The binder covers a patch of beta strands and adjoining loops on small ribosomal subunit protein uS4 from Chloroflexota. Small nonpolar side chains and a glycine-containing loop lie there among lysines and aspartates. The binder is a nanobody, and residues are numbered sequentially along each chain, not by an antibody scheme. All structures here are models, so every effect on binding is a prediction rather than a measurement.

Target sequence: MLERQFKRFFAEAENQPGVTGDSFMLLLERRLDNVVYRLGLADSRAQARQLVRHGHILVGGKKLDIPSYLVREADVISFREQSTKTAYYKRVLEVIDSKAVPGWLTIDKKTLACKVSSLPTSGDLDQKLNVQAAVEYYSR

Starting nanobody: EVQLVESGGGLVQAGGSLRLSCVASGINVKNAQLAWYRQPPGNERDWVATIVRKSLFYADSVKGRFTVSRDNAKNTLYLQMNSLEPEDTATYYCWDKRNDIWGQGTLVTVSS

A model of the two together, with the target as the first chain:
Amino acid sequence: MLERQFKRFFAEAENQPGVTGDSFMLLLERRLDNVVYRLGLADSRAQARQLVRHGHILVGGKKLDIPSYLVREADVISFREQSTKTAYYKRVLEVIDSKAVPGWLTIDKKTLACKVSSLPTSGDLDQKLNVQAAVEYYSR
Amino acid sequence: EVQLVESGGGLVQAGGSLRLSCVASGINVKNAQLAWYRQPPGNERDWVATIVRKSLFYADSVKGRFTVSRDNAKNTLYLQMNSLEPEDTATYYCWDKRNDIWGQGTLVTVSS
């Protein structure tokens, strides 16, 4: 559990006036597990976290199994090659065209690879999430 | 220890073509995260294209005109530039993201 790190992020966000909640949510948007979810590679953030933890995801061509890794501009996120041969991967390919991808990410729907084109802005945030719900989800 | 050397730049008329090369040492281009950037005179460095494993990404301004490839035997990254426009005038750099190493650049000038 990353409770201490999360409490520090949340406390910092609450202490900053103005767009503090957006700043916190923008950091959460950059998490590798969130990116995997927002790309449509998983049906839930929990599933996306498992994909990352089990070593299915590469960043820059190297395995990175840390769900809380904050993606940087120019990072390339992709599946490791053996994972592309599974029934799961083929099912994602079948549905990926129906998925909406945030503007700060560019996906190659043929290889299910993503480039981080820019860092996210407030317009990129998932409208159904708020600071309190995020605190409850990530504090467990 | 990691070194990238670009070549192939020069003066070309609008509508023309050039192929740039980036010869690498100290890394294998097969496994590297490599990109082309360009810096127009007096401006910031702009992203052009990225290659990681089998995945290719291009800036909108060059899609359909530029193609990235590599030759693993020669440890070389290429940028094939077609249908060049005066706005493509820039110094072109290759970049190894993992080591944060840039080449020295090669100048491309496109005249109208």

At the start, the binder's CDR2 spans the target's strands and G60–G61 loop, while CDR3 meets target G60, K62, A74 and D75. CDR1 and the framework also touch the patch. Each variant is built from and compared with the baseline, the best design so far.

## Variant 1: R53W/R98K

R53W/R98K is predicted to destabilize the complex severely. In the baseline, CDR2's R53 rests against target L58 and hydrogen-bonds to the G61 backbone, while CDR3's R98 bonds to the target's G60 backbone. The variant has no reliable pose, so neither swap can be singled out.

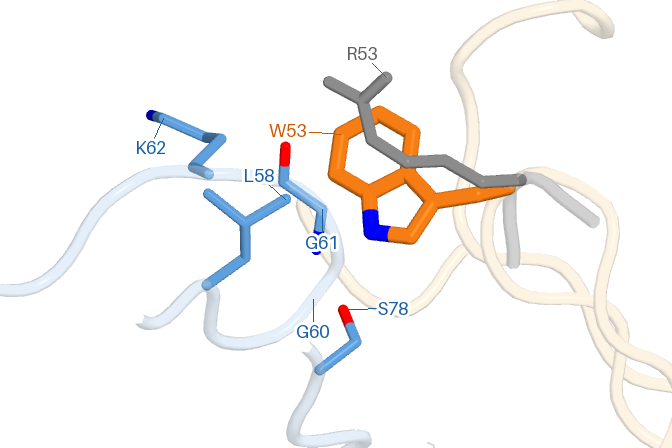
R53W near target L58, G60 and G61, with the old side chain gray, the new one orange and target residues blue. These views use one predicted model apiece and draw its polar contacts as dashes; the text counts only contacts that most of the models share.

## Variant 2: T50E/R98K

T50E/R98K underperforms badly in silico. T50 in CDR2 lies against target K115, so glutamate might seem a natural partner, but no dependable pose emerges to show such a pairing. Lysine at binder position 98 also retains the positive charge that sits near target K62.

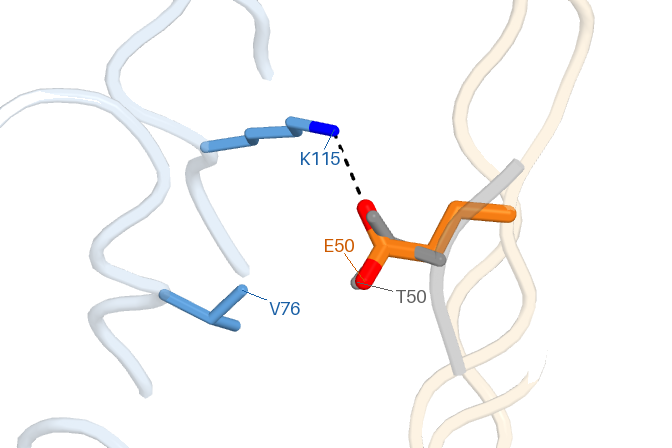
T50E beside target V76 and K115.

## Variant 3: Q33L/T50V

Q33L/T50V is predicted to diminish binding sharply. Binder Q33, in CDR1, touches target G60, and binder T50 touches target K115. Both swaps remove polar groups with little change in size, which suggests that polarity matters at one site or both, although the new contacts are uncertain.

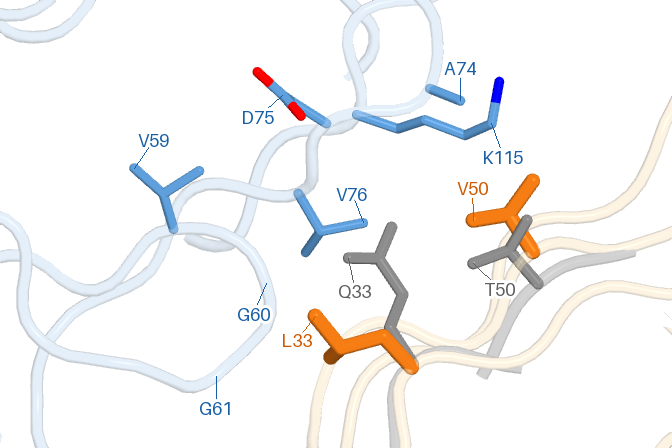
Q33L/T50V overlaid on the earlier pose, with target G60, V76 and K115.

## Variant 4: R53K/F57L

The CDR2 pair R53K/F57L is predicted to be highly deleterious. Binder F57 lies across target V76, T106, D108, A113, C114 and K115. Leucine probably covers this strand surface less well than a flat ring, but the variant cannot be placed reliably, and the lysine may contribute.

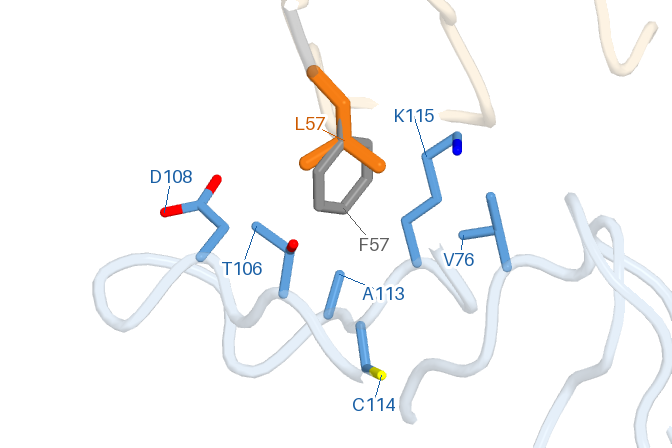
F57L overlaid on the earlier pose, against target V76, T106, A113 and K115.

## Variant 5: R98E

R98E is predicted to stabilize the complex. The binder's arginine hydrogen-bonds to the target's G60 backbone but holds a positive charge beside K62. Glutamate gives up that bond and forms a salt bridge with the lysine, so relief of repulsion is a likely reason for the gain. Elsewhere, binder Q33 gains contact with target V76, and binder R53 leaves target L58. This becomes the baseline.

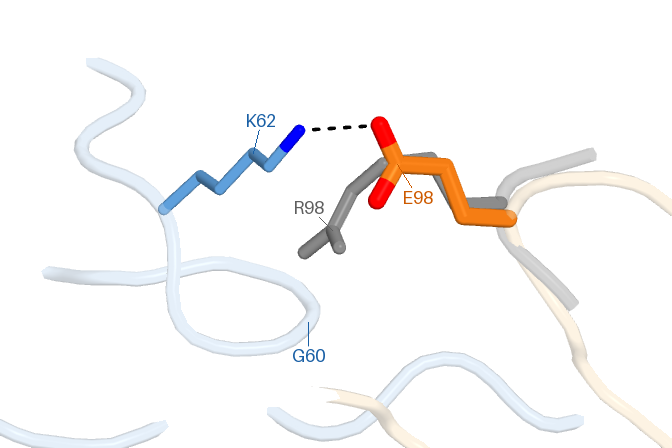
R98E beside target G60 and K62.

## Variant 6: V52A/F57Y

V52A/F57Y is predicted to be very damaging. CDR2's V52 nestles against target G60 and V76, and binder F57 covers the neighboring strands. Alanine may leave a gap, or tyrosine's hydroxyl may fit poorly. Without a trustworthy pose, both explanations remain open.

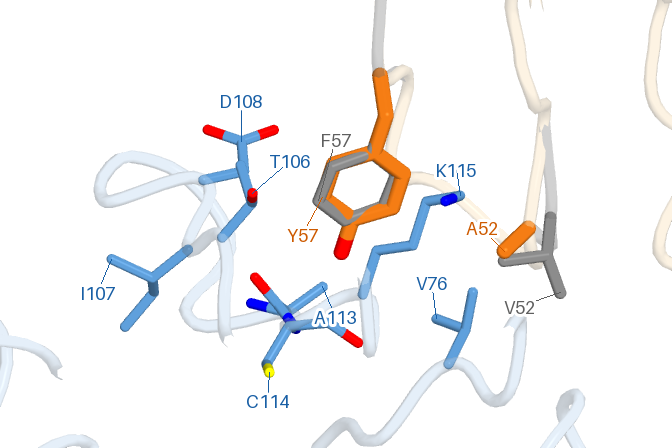
V52A/F57Y overlaid on the earlier pose, with target V76, D108 and K115.

## Variant 7: V52L/S55A

V52L/S55A is predicted to boost binding greatly. Leucine keeps valine's contacts with target G60 and V76 and also reaches G61, plausibly filling space beside these glycines, which have no side chains. Alanine, like the serine before it, only grazes the target around T111 and A113. Binder R53 loses its hydrogen bond to target G61. The two swaps share the credit, and both enter the baseline.

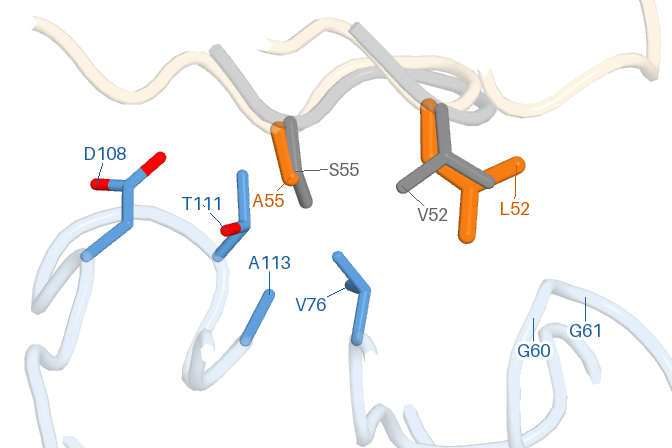
V52L/S55A with target G60, G61, V76, T111 and A113.

## Variant 8: T50E/L52K

In silico, T50E/L52K underperforms by a wide margin and yields no convincing pose. Binder T50 normally meets target K115, and binder L52 meets target G60, G61 and V76. Burying lysine against that uncharged patch is probably costly, though T50E could also be responsible.

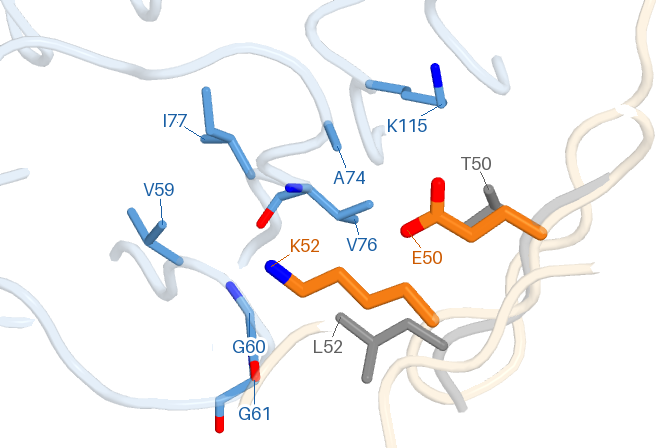
T50E/L52K overlaid on the earlier pose, near target G60, V76 and K115.

## Variant 9: F57L/E98Q

F57L/E98Q is predicted to destabilize the complex greatly. It removes both the ring that covers the target's strands and the charge that pairs with target K62. Either loss could matter, and the model is too uncertain to show replacement contacts.

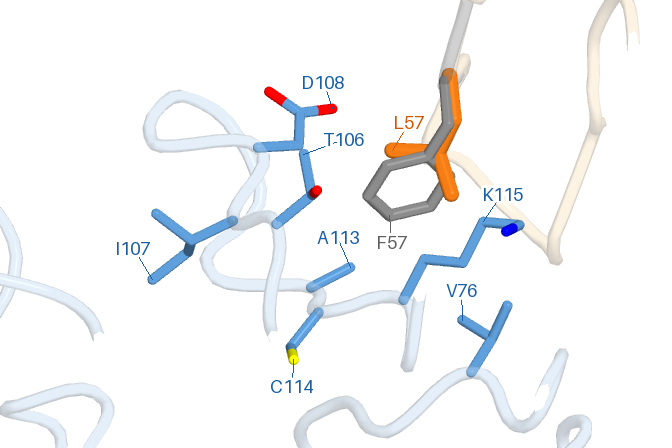
F57L overlaid on the earlier pose, facing target V76, D108 and A113.

## Variant 10: L52I/A55I

L52I/A55I is predicted to be strongly deleterious. Binder L52 fits against target G60, G61 and V76, while binder A55 skims target D108, T111 and A113. Isoleucine branches close to the backbone and may crowd either site, but there is no reliable pose to confirm this.

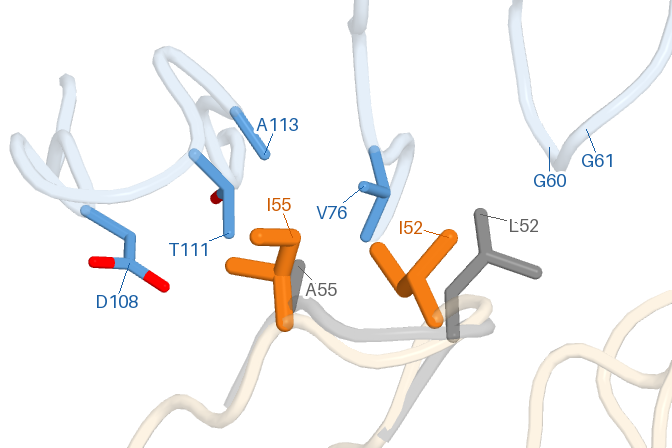
L52I/A55I overlaid on the earlier pose, with target G60, V76 and T111.

## Variant 11: Q33L/E98D

Q33L/E98D is predicted to diminish binding substantially. Leucine still touches target V76 but loses the hydrogen bond that glutamine now makes to the target's A74 backbone. Aspartate keeps the salt bridge with target K62. The missing bond is the visible suspect, although the shorter acid may also carry a cost.

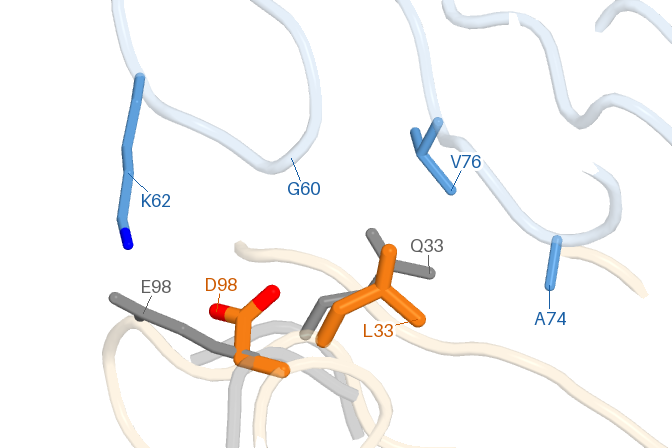
Q33L/E98D with target K62, A74 and V76.

## Variant 12: A55H/E98L

A55H/E98L is predicted to be neutral. Where alanine hardly reaches the target, histidine leans on S78 and A113 and hydrogen-bonds to T111. Binder K54 also gains contact with target T111 and a salt bridge with target E81. Leucine, however, loses the bridge to target K62 and finds no lasting partner. Gains and losses may cancel, and the baseline stands.

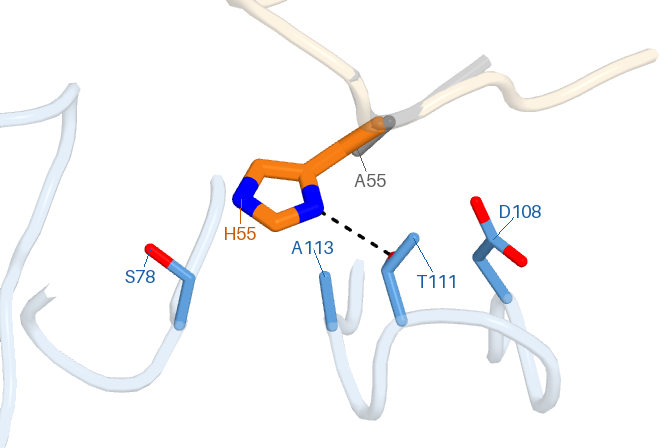
A55H among target S78, D108, T111 and A113.

## Variant 13: N31Y

N31Y is predicted to be tolerated, with essentially no change. Neither side chain at this CDR1 position makes steady contact with the target, which probably explains the indifference. The swap is not kept.

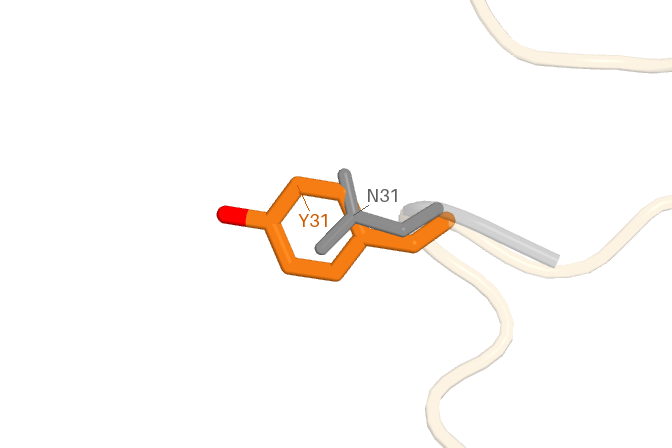
N31Y, with no target residue close enough to draw.

## Variant 14: K54E/K97Y

K54E/K97Y outperforms the baseline in silico. In CDR3, K97 contacts target A74 and forms a salt bridge with D75. Tyrosine touches both, replaces the bridge with a hydrogen bond and extends to target G60. Binder position 54 only brushes target D108 and T111, before and after. The ring's wider coverage is a plausible cause, but it is not tested alone. Both swaps are carried forward.

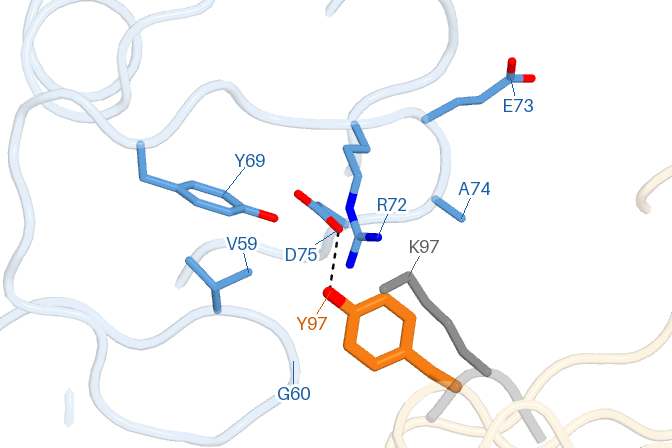
K97Y beside target G60, A74 and D75.

## Variant 15: Q33F/E54N

Q33F/E54N is predicted to be severely damaging. The nanobody adopts a different pose, with its F33 against target M25, L28 and L129, and its N54 in a backbone-to-backbone hydrogen bond with target Y138. Glutamine's contacts with target A74 and V76 disappear. New contacts evidently need not make up for an abandoned site.

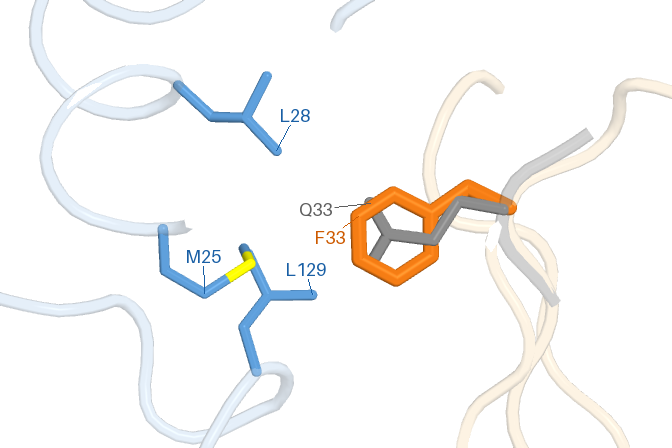
Q33F near target M25, L28 and L129, with the old binder laid onto the new pose.

## Variant 16: R53K/F57L

On the current baseline, R53K/F57L again underperforms heavily in silico, with no credible pose. Binder R53 now forms a salt bridge with target E81, and binder F57 still spans the strands. The intervening swaps do not rescue this pair, even though lysine preserves the charge.

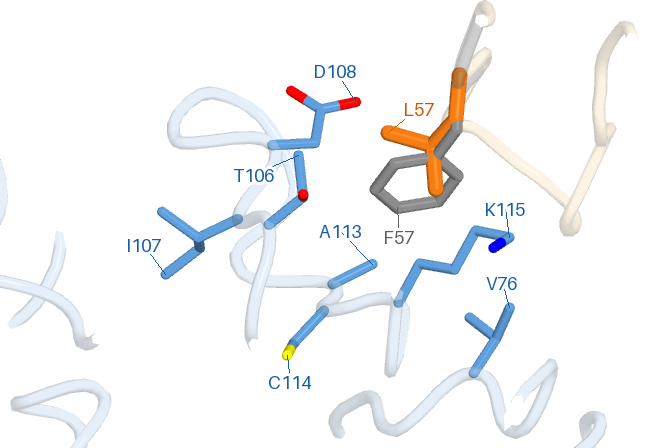
F57L overlaid on the earlier pose, beside target T106, C114 and K115.

## Variant 17: L56A/F57T

L56A/F57T is predicted to destabilize the complex markedly. CDR2's L56 makes only glancing contact with target D108, so trading the broad F57 ring of the binder for a small threonine seems the likelier cause. The variant's own contacts cannot be assigned with confidence.

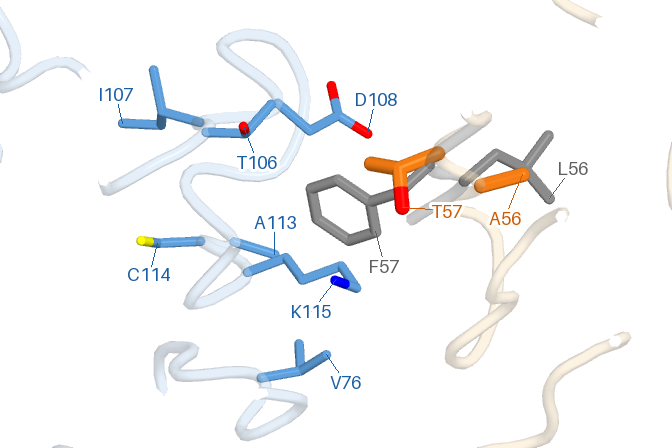
L56A/F57T overlaid on the earlier pose, with target V76, D108 and K115.

## What the predictions favor

The best design is variant 14, which carries V52L/K54E/S55A/K97Y/E98 in place of the starting residues, the last from the R98E swap. It far outperforms the starting nanobody in silico, and its interface is modeled with confidence.

Final nanobody: EVQLVESGGGLVQAGGSLRLSCVASGINVKNAQLAWYRQPPGNERDWVATILREALFYADSVKGRFTVSRDNAKNTLYLQMNSLEPEDTATYYCWDYENDIWGQGTLVTVSS

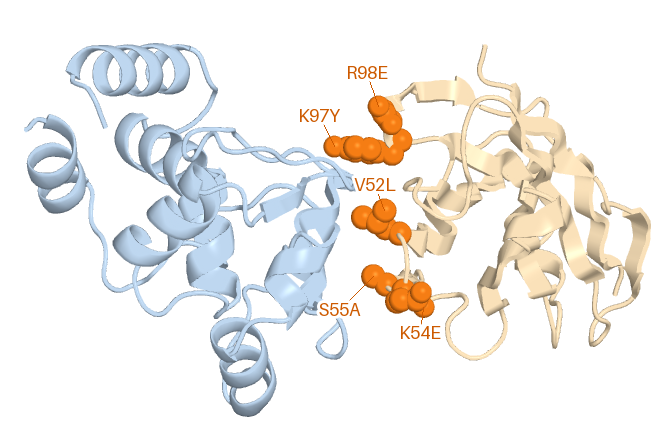
The final complex, with the target pale blue, the binder pale orange and side chains that differ from the start as orange spheres.

The predictions favor a nonpolar center in CDR2, with phenylalanine at 57 across the target's strands and leucine at 52 against target G60, G61 and V76. Binder W47 and T50 flank this center at target K115, and binder W95 rests on target A74, although neither tryptophan is varied.

Around it, they favor matched polar partners: glutamine at 33 for the target's A74 backbone, arginine at 53 for target E81, tyrosine at 97 for target D75 and glutamate at 98 for target K62. Binder positions 31, 54 and 55 make little contact in the final model.

The models argue against a positive charge beside target K62. With less certainty, because these swaps come in pairs, they also disfavor replacing binder F57 or T50, making position 33 hydrophobic, or putting a very small or charged side chain at 52.